# Fitting a minibinder to a CheB methylesterase surface

The surface in question is a patchwork of loops edged by helices, where exposed methionine, leucine, valine and phenylalanine lie among polar side chains and glycine backbone. It belongs to the CheB-type methylesterase domain of protein-glutamate methylesterase/protein-glutamine glutaminase 1 from Methanospirillum hungatei JF-1. A 78-residue minibinder covers it with two helices.

Target sequence: DSNARNVVLIGSSAGGPPMLDTIVSKLPSDLNAAVIITQHMPKGGFTAALAARLNRISPLQIRETENGDVLKNGTVLVSRAGFHTIISSVLDKGGSQSGKIILTDSPPVHNVKPAVDKTFISAAQVFGNHCVTAILSGMGNDGGEGTEAIKKAGGVTIVCREEDCLVYGMARSALSRNCVDHVLSLQAIPEKIVETIRAM

Starting binder: MKKVKNPEAREYLRKIHKSANKIMDKLGELAHLAEKLLEQFLEPDDPLYKFIREEVFPTQNKIHNKLTELQEMIEERL

Structure prediction before any mutation:
């Protein structure tokens, strides 16, 4: 119902989907943030299917991003495959800044579309220090620049520990930039997210 | 750590660093497509399934780790 002042941003690729199950099943229905999940997937209905499956196991409403979505507390959006999900600024009734989704068909970044970096960087610009990020399992470098942007904006940055990941490229890219606040087990990430959002 | 001063050597360092990024992005592309193949189209007892999980993914991790180390060593010298 209310526009989000805080945003949780999750990036993942190979090995990510079962980890997303763990996270979304443990986030509470009263979370004072919107959540955006960017999971690398090809076109063909796969991100819709992922969103539907996550929706069945979470107390939060989970669906794909749609162009023009205003970010609402307690809502989880899965970045639609085939587009980049960009957060743009919108003012609510009280003049406080929130975000809305712009889907763009610009070229792949890191050879992927959606790219985690595109969402994270745009979120840093709109939400500033009201961002919490988590990088899960994934290969390649997507997410490194975005995590750095969130850290520079004063947000809180998390990567999953290597032992819980199938592949560890995306998290290593973030770690190599000296911009990660917490390296955590998969099981500890939801609690850290909730704790951090409540302190914002 | 001693900085490299020779302009020609510095240009090679920058080119190698950039090439490593391109390789790591391609590893990412391979990994997410390979995982989709495993998830949707192959059975766990298929030899290709086992090879990707047991050989390809661990090898990708080793390559990415070493390319990251190489880039860090290059950065120290630039």
């Amino acid at each position: 119902d209310s526009n989000a002042r805080n945003v949780v941003l999750i990036g993942s690729s190979a090995g990510g989907p079962p980890m997303l199950d763990t996270i979304v099943s443990k986030l509470p229905s009263d979370l004072n943030a919107a959540v955006i999940i960017t999971q690398h997937m090809p076109k063909g209905g796969f991100t819709a299917a992922l969103a539907a499956r996550l929706n069945r196991i979470s107390p939060l409403q989970i669906r794909e991003t749609e162009n023009g979505d205003v970010l609402k507390n307690g809502t989880v959006l899965v970045s639609r495959a085939g587009f980049h999900t960009i957060i743009s600024s919108v003012l609510d009734k009280g003049g406080s800044q929130s975000g809305k989704i712009i889907l763009t068909d610009s070229p792949p970044v890191h050879n992927v579309k959606p790219a985690v970096d595109k969402t994270f960087i745009s979120a840093a610009q709109v939400f500033g220090n009201h961002c919490v990020t988590a990088i899960l399992s994934g290969m390649g470098n997507d997410g490194g620049e975005g995590t750095e942007a969130i850290k520079k904006a004063g947000g809180v940055t998390i990567v999953c520990r290597e032992e819980d990941c199938l592949v560890y490229g995306m998290a290593r890219s973030a770690l190599s930039r000296n911009c990660v606040d917490h390296v955590l087990s998969l099981q500890a990430i939801p609690e850290k997210i909730v704790e951090t959002i409540r302190a914002m | 750590m001693k900085k490299v001063k020779n302009p020609e050597a510095r240009e090679y360092l920058r080119k190698i660093h950039k090439s490593a990024n391109k390789i790591m992005d391609k590893l990412g592309e391979l990994a997410h497509l390979a995982e989709k193949l495993l998830e949707q189209f192959l059975e766990p007892d298929d030899p290709l399934y086992k090879f990707i999980r047991e050989e390809v993914f661990p090898t990708q991790n080793k390559i990415h780790n070493k390319l990251t180390e190489l880039q860090e060593m290059i950065e120290e010298r630039l």

All structures and outcomes here come from computation, and none from measurement. Each variant is built on and compared with the working design, the best one up to that point.

## 1. E35H

Q: Is E35H positive, negative or null for predicted affinity?

A: Slightly positive, most likely. On binder helix 1, Glu35 rests against target Ala14 and hydrogen-bonds to the Gly15 backbone. Histidine keeps both contacts and also lies against target Gly15 and Pro17, suggesting that a ring suits these small residues. Binder Glu39 reaches Pro17 too. E35H enters the working design.

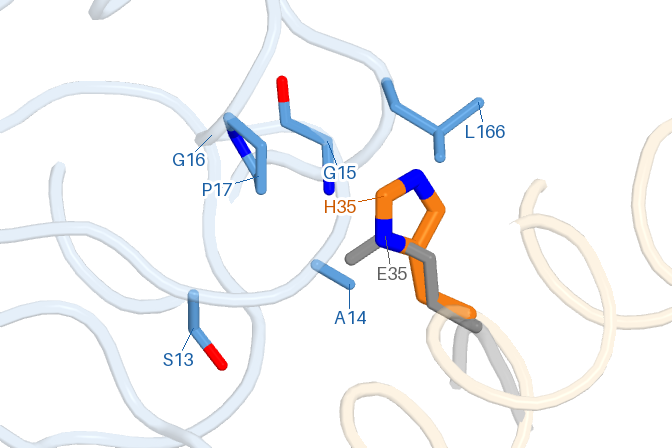
E35H beside target Ala14, Gly15 and Pro17, with the old side chain gray, the new one orange and target residues blue. In every panel, a dashed line is a polar contact in that particular model; only those that persist from model to model count as bonds in the text.

## 2. D25Q, H32S

Q: Are D25Q and H32S together harmful or helpful in the model?

A: Very harmful, apparently. In helix 1, Asp25 hydrogen-bonds to target His110, and His32 leans on target His40. The variant cannot be placed reliably, so its contacts offer no explanation, and neither mutation can be singled out. Both are dropped.

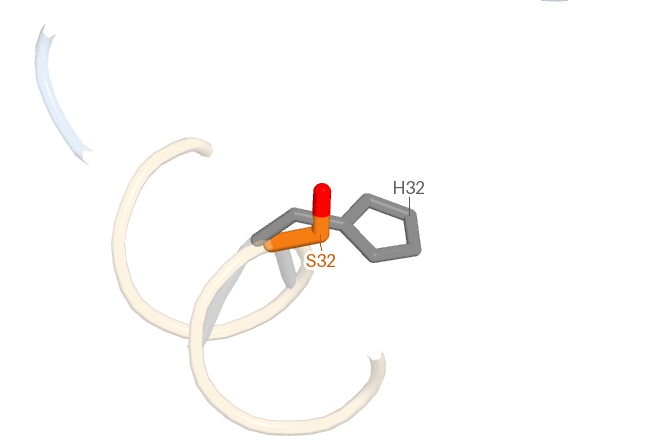
H32S, with the old binder laid onto the new pose and no target residue near enough to draw.

## 3. K26D, K36F

Q: If we make K26D and K36F, do we lose predicted affinity?

A: No, we gain it. In helix 1, Lys26 only grazes target Asn111, whereas aspartate hydrogen-bonds to it. Phe36 keeps lysine's contact with target Phe46 and adds Pro42, plausibly a better match for that nonpolar patch. Either mutation could be responsible, and both are carried forward.

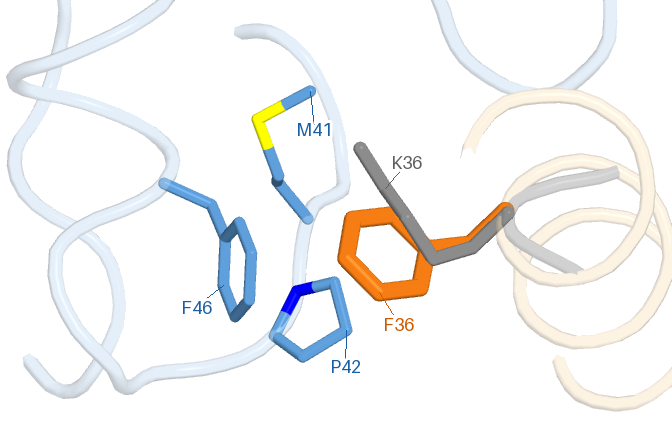
K36F beside target Met41, Pro42 and Phe46.

## 4. E39F, H64W

Q: Is modelled binding better after E39F and H64W, or not?

A: It is far worse. Binder Glu39 only skirts target Pro17 and Pro18, but His64, on helix 2, nestles among target Met139, Gly140, Gly169 and Arg172, held by hydrogen bonds. Tryptophan may be too bulky there, though with paired mutations and no trustworthy pose this is conjecture. Neither is kept.

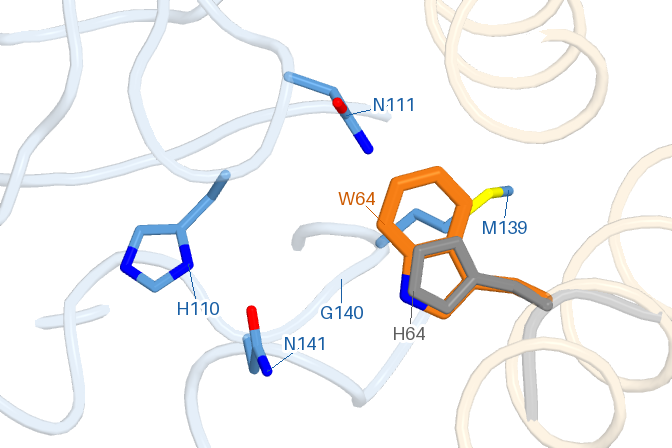
H64W near target Met139, Gly140 and Asn141, with the old binder laid onto the new pose.

## 5. M24K, G28A

Q: Is predicted binding worse or better with M24K and G28A?

A: Worse. In helix 1, Lys24 touches target Asn141 as methionine does. Ala28, like glycine, brushes target Met139 and Gly140, and it also nears His110. Binder Asp25 gains contact with target Asn111 while Glu29 loses it, and binder His64 loses its hydrogen bond to Asn141. The added methyl might nudge the helix, but the cause is not isolated. The working design stands.

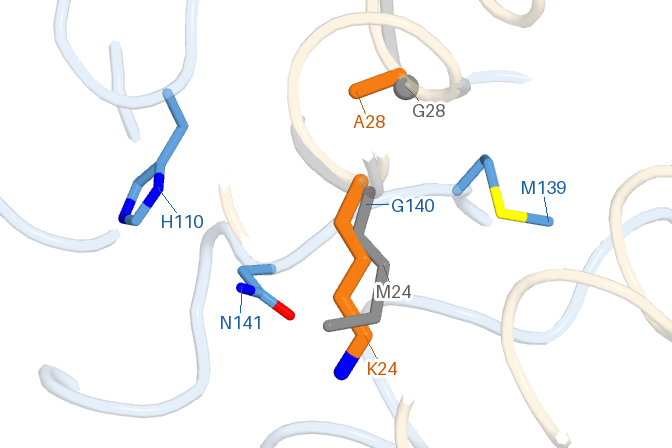
M24K and G28A beside target His110, Met139, Gly140 and Asn141.

## 6. N21E, H64E

Q: Rate N21E with H64E as positive, negative or null for computed affinity.

A: Negative, most likely. Binder residue 21 still hydrogen-bonds to target Asn141, now through its backbone. Glu64 touches target Met139 and Gly169 but lacks histidine's hydrogen bonds, and binder Leu27 and Gln60 slip off Met139. A carboxylate probably replaces the ring poorly. Both mutations are discarded.

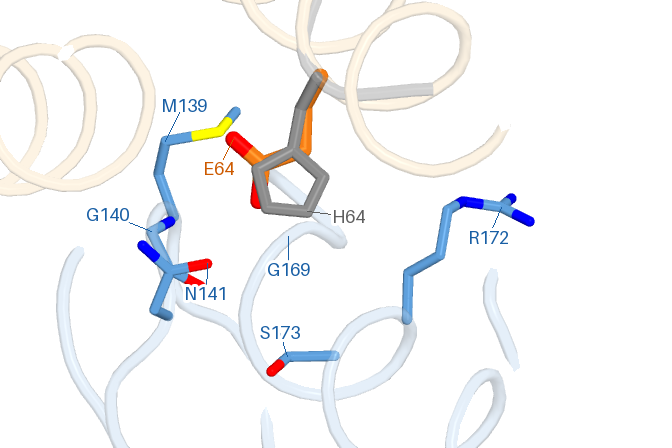
H64E among target Met139, Gly140, Gly169 and Arg172.

## 7. M24K, H32D, H35Y

Q: Is combining M24K, H32D and H35Y harmful or helpful to predicted binding?

A: Helpful, apparently. Binder Asp32 stays against target His40 and adds a hydrogen bond to it. Tyr35 gives up histidine's bond to the target Gly15 backbone but spreads across Ala14, Gly15, Pro17 and Leu166. Lys24 simply preserves contact with target Asn141, so the other two seem likelier contributors, though none is tested alone. All three join the working design.

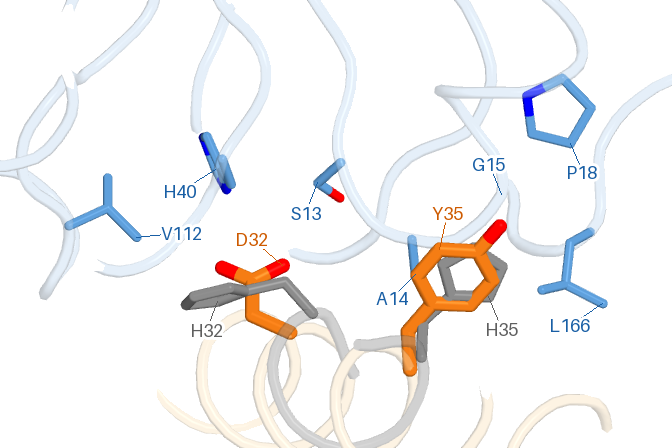
H35Y and H32D beside target Ala14, Gly15, His40 and Leu166.

## 8. L27Y, Q40L, H64N

Q: Do L27Y, Q40L and H64N cost us expected affinity?

A: Yes, it falls slightly. Binder Tyr27 and Leu40 retain their predecessors' target partners, Met139 and Phe46 respectively. Asn64 keeps only Met139, losing histidine's bonds to the target Gly140 and Gly169 backbones, perhaps because it underfills the site. Binder Phe36 also shifts from target Phe46 to His40 and Met41. None is adopted.

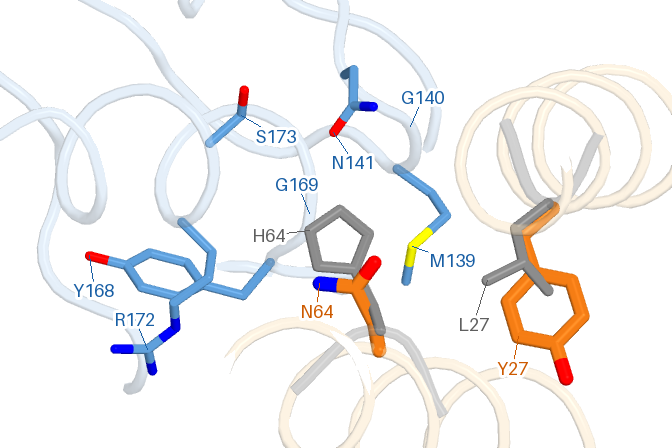
H64N and L27Y near target Met139, Gly140 and Gly169.

## 9. D26S, N61E

Q: Is computed binding better after D26S and N61E, or not?

A: Not better; about unchanged. Binder Ser26 loses aspartate's hydrogen bond to target Asn111. On helix 2, Glu61 keeps asparagine's bond to the target Tyr168 backbone and forms a salt bridge with Arg172, but sits near the target's like-charged Glu162. Gains and losses may cancel. The working design stays.

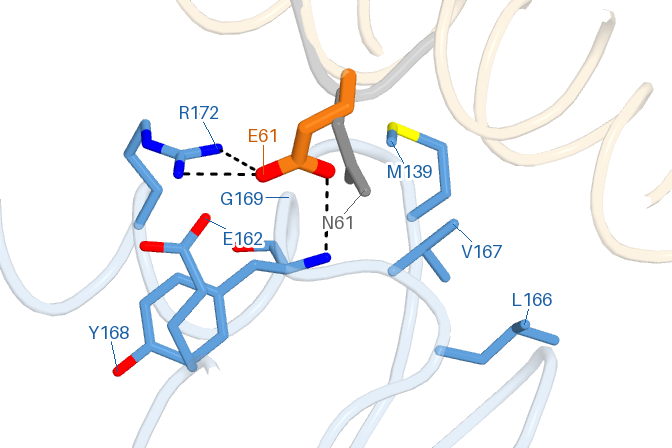
N61E among target Glu162, Tyr168 and Arg172.

## 10. E72N

Q: Is modelled binding worse or better with E72N?

A: Neither; it is essentially unchanged. Glu72, late in helix 2, has only glancing contact with target Ser176, and asparagine finds no lasting partner. The position seems too peripheral to matter much, and Glu72 remains.

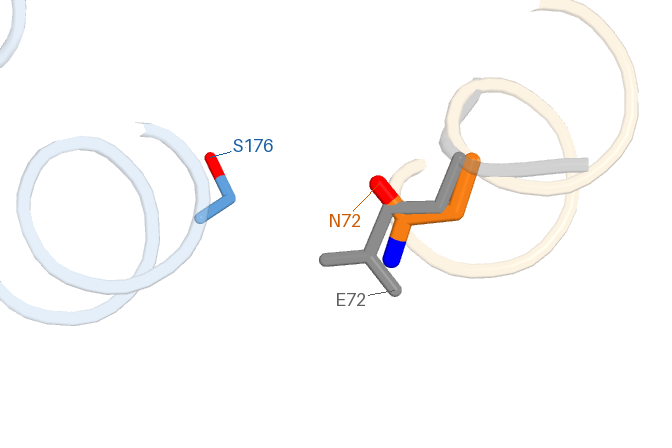
E72N near target Ser176.

## 11. G28M, R53N, H64A

Q: Are G28M, R53N and H64A jointly positive, negative or null for predicted affinity?

A: Strongly negative, most likely. Binder Gly28 lightly meets target Met139 and Gly140, and Arg53 grazes target Leu166. Methionine could crowd the first site, while alanine removes the well-connected His64 ring. No dependable pose emerges to check either idea. The variant is set aside.

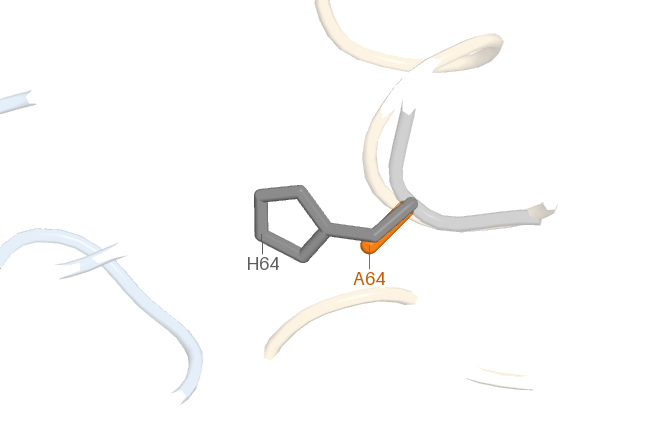
H64A, with the old binder overlaid on the new pose and no target residue within drawing range.

## 12. N21Q, K24N

Q: Are N21Q and K24N harmful or helpful in the prediction?

A: Neither, apparently. Binder residue 21 still bonds to target Asn141, now by its backbone, while Asn24 touches that residue less than lysine does. Binder Asp25 and His64 gain hydrogen bonds to Asn141, possibly compensating. Neither mutation is retained.

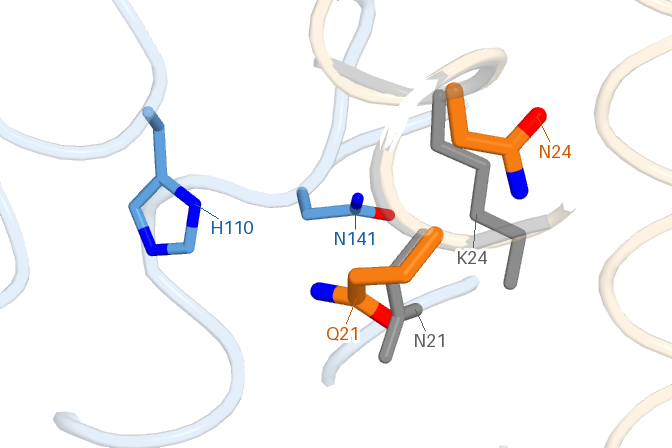
N21Q and K24N beside target His110 and Asn141.

## 13. D26S, F57Y, N61V

Q: If we make D26S, F57Y and N61V, do we lose computed affinity?

A: No, it is roughly kept. Binder Ser26 again forfeits the bond to target Asn111. Tyr57 covers target Leu166 and Val167 as phenylalanine does. Val61 trades asparagine's bond to the target Tyr168 backbone for contact with Met139, so nonpolar packing may offset lost hydrogen bonds. The working design is unaltered.

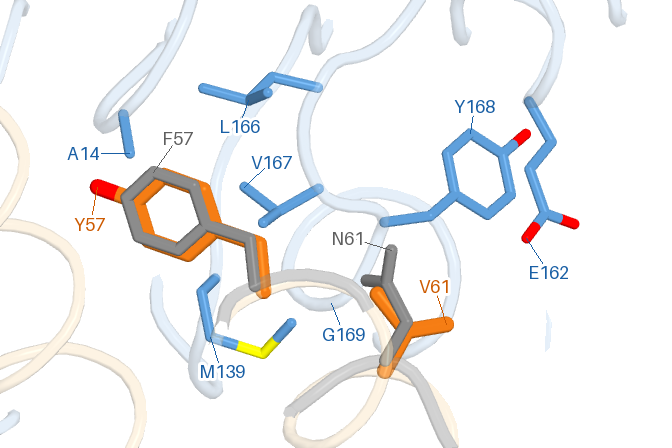
N61V and F57Y beside target Met139, Leu166, Val167 and Tyr168.

## 14. N21M, H64Y, T68Y

Q: Is predicted binding better after N21M, H64Y and T68Y, or not?

A: Not better; much the same. Binder Tyr64 reproduces histidine's packing and its bonds to the target Gly140 and Gly169 backbones, suggesting that another polar ring can serve. Met21 adds packing against target Asn141, and Tyr68 extends threonine's reach from target Arg172 to Ser176, without evident net benefit. None is carried forward.

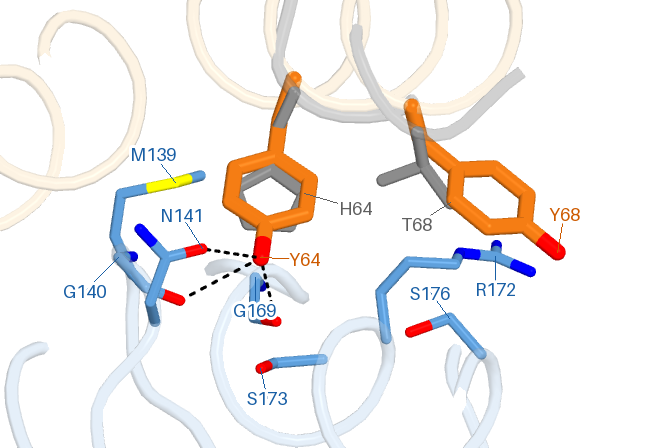
H64Y and T68Y among target Gly140, Gly169, Arg172 and Ser176.

## 15. D25N, L27W, Q40V

Q: Is binding expected to be worse or better with D25N, L27W and Q40V?

A: Worse. Binder Asn25 still bonds to target His110 but exchanges Asn111 for Asn141. Trp27 replaces leucine against target Met139, and Val40 loses glutamine's contact with target Phe46. Binder His64 and Thr68 no longer rest on target Arg172, perhaps displaced by tryptophan's bulk, though any of the three could contribute. All are dropped.

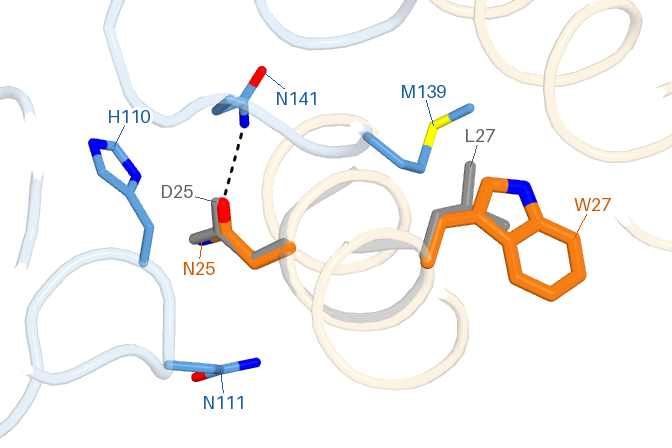
D25N and L27W beside target His110, Asn111, Met139 and Asn141.

## 16. D32N, H64Y, E72V

Q: Are D32N, H64Y and E72V harmful or helpful to modelled binding?

A: Neither, apparently. Binder Asn32 hydrogen-bonds to target Ser13 in place of His40. Tyr64 again fills histidine's site, bonding to target Asn141 and the Gly169 backbone, while Val72 loses a marginal contact with target Ser176. These look like even trades, and the working design stands.

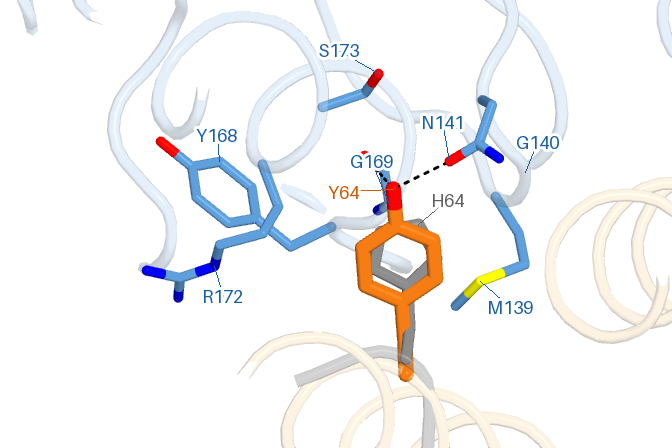
H64Y among target Met139, Asn141, Gly169 and Arg172.

## 17. Q60Y

Q: If we make Q60Y, do we lose predicted affinity?

A: No, it holds about level. On helix 2, Gln60 lies against target Met139, which tyrosine only brushes, and binder His64 loses its bond to the target Gly169 backbone. Neither contact seems decisive alone. Gln60 stays.

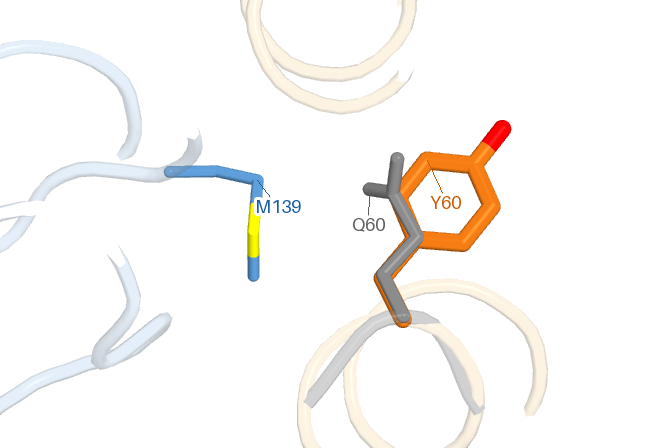
Q60Y beside target Met139.

## What this target wants

The best design is variant 7, which carries M24K, K26D, H32D, E35Y (by way of histidine) and K36F. It is predicted to bind far better than the start, with a confidently modelled interface.

Final binder: MKKVKNPEAREYLRKIHKSANKIKDDLGELADLAYFLLEQFLEPDDPLYKFIREEVFPTQNKIHNKLTELQEMIEERL

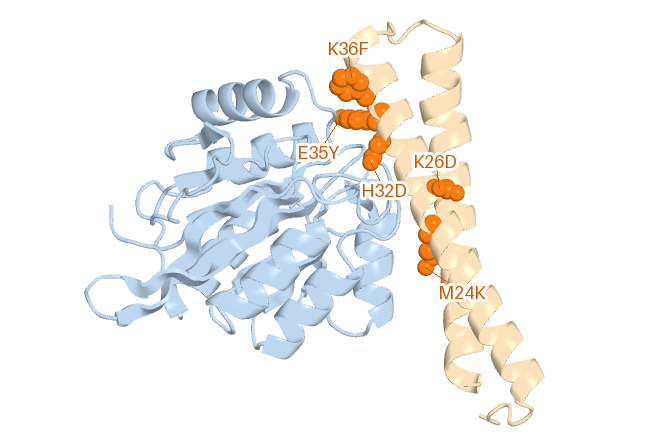
The final complex, with the target pale blue, the binder pale orange and side chains that differ from the start as orange spheres.

On helix 1, the predictions favor aromatic rings at 35, over target Ala14, Gly15 and Pro17, and at 36, against target Pro42 and Phe46. They also favor short hydrogen-bond acceptors at 25 and 32, facing target His110 and His40. Binder Asp26 bonds to target Asn111 but appears replaceable. Among the gains, only E35H is tested alone.

On helix 2, they favor histidine or tyrosine at 64, packed between target Met139 and Arg172 and bonded to nearby glycine backbone. Binder Leu27 and Ala31 help cover Met139, and an aromatic at 57 covers target Leu166 and Val167. Binder positions 60, 61 and 72 appear tolerant.

The predictions argue against enlarging binder Gly28, replacing Asp25 or Gln40, putting large aromatics at 27 or serine at 32, and using alanine, asparagine, glutamate or tryptophan at 64. Each of these cautions is inferred from variants with several mutations.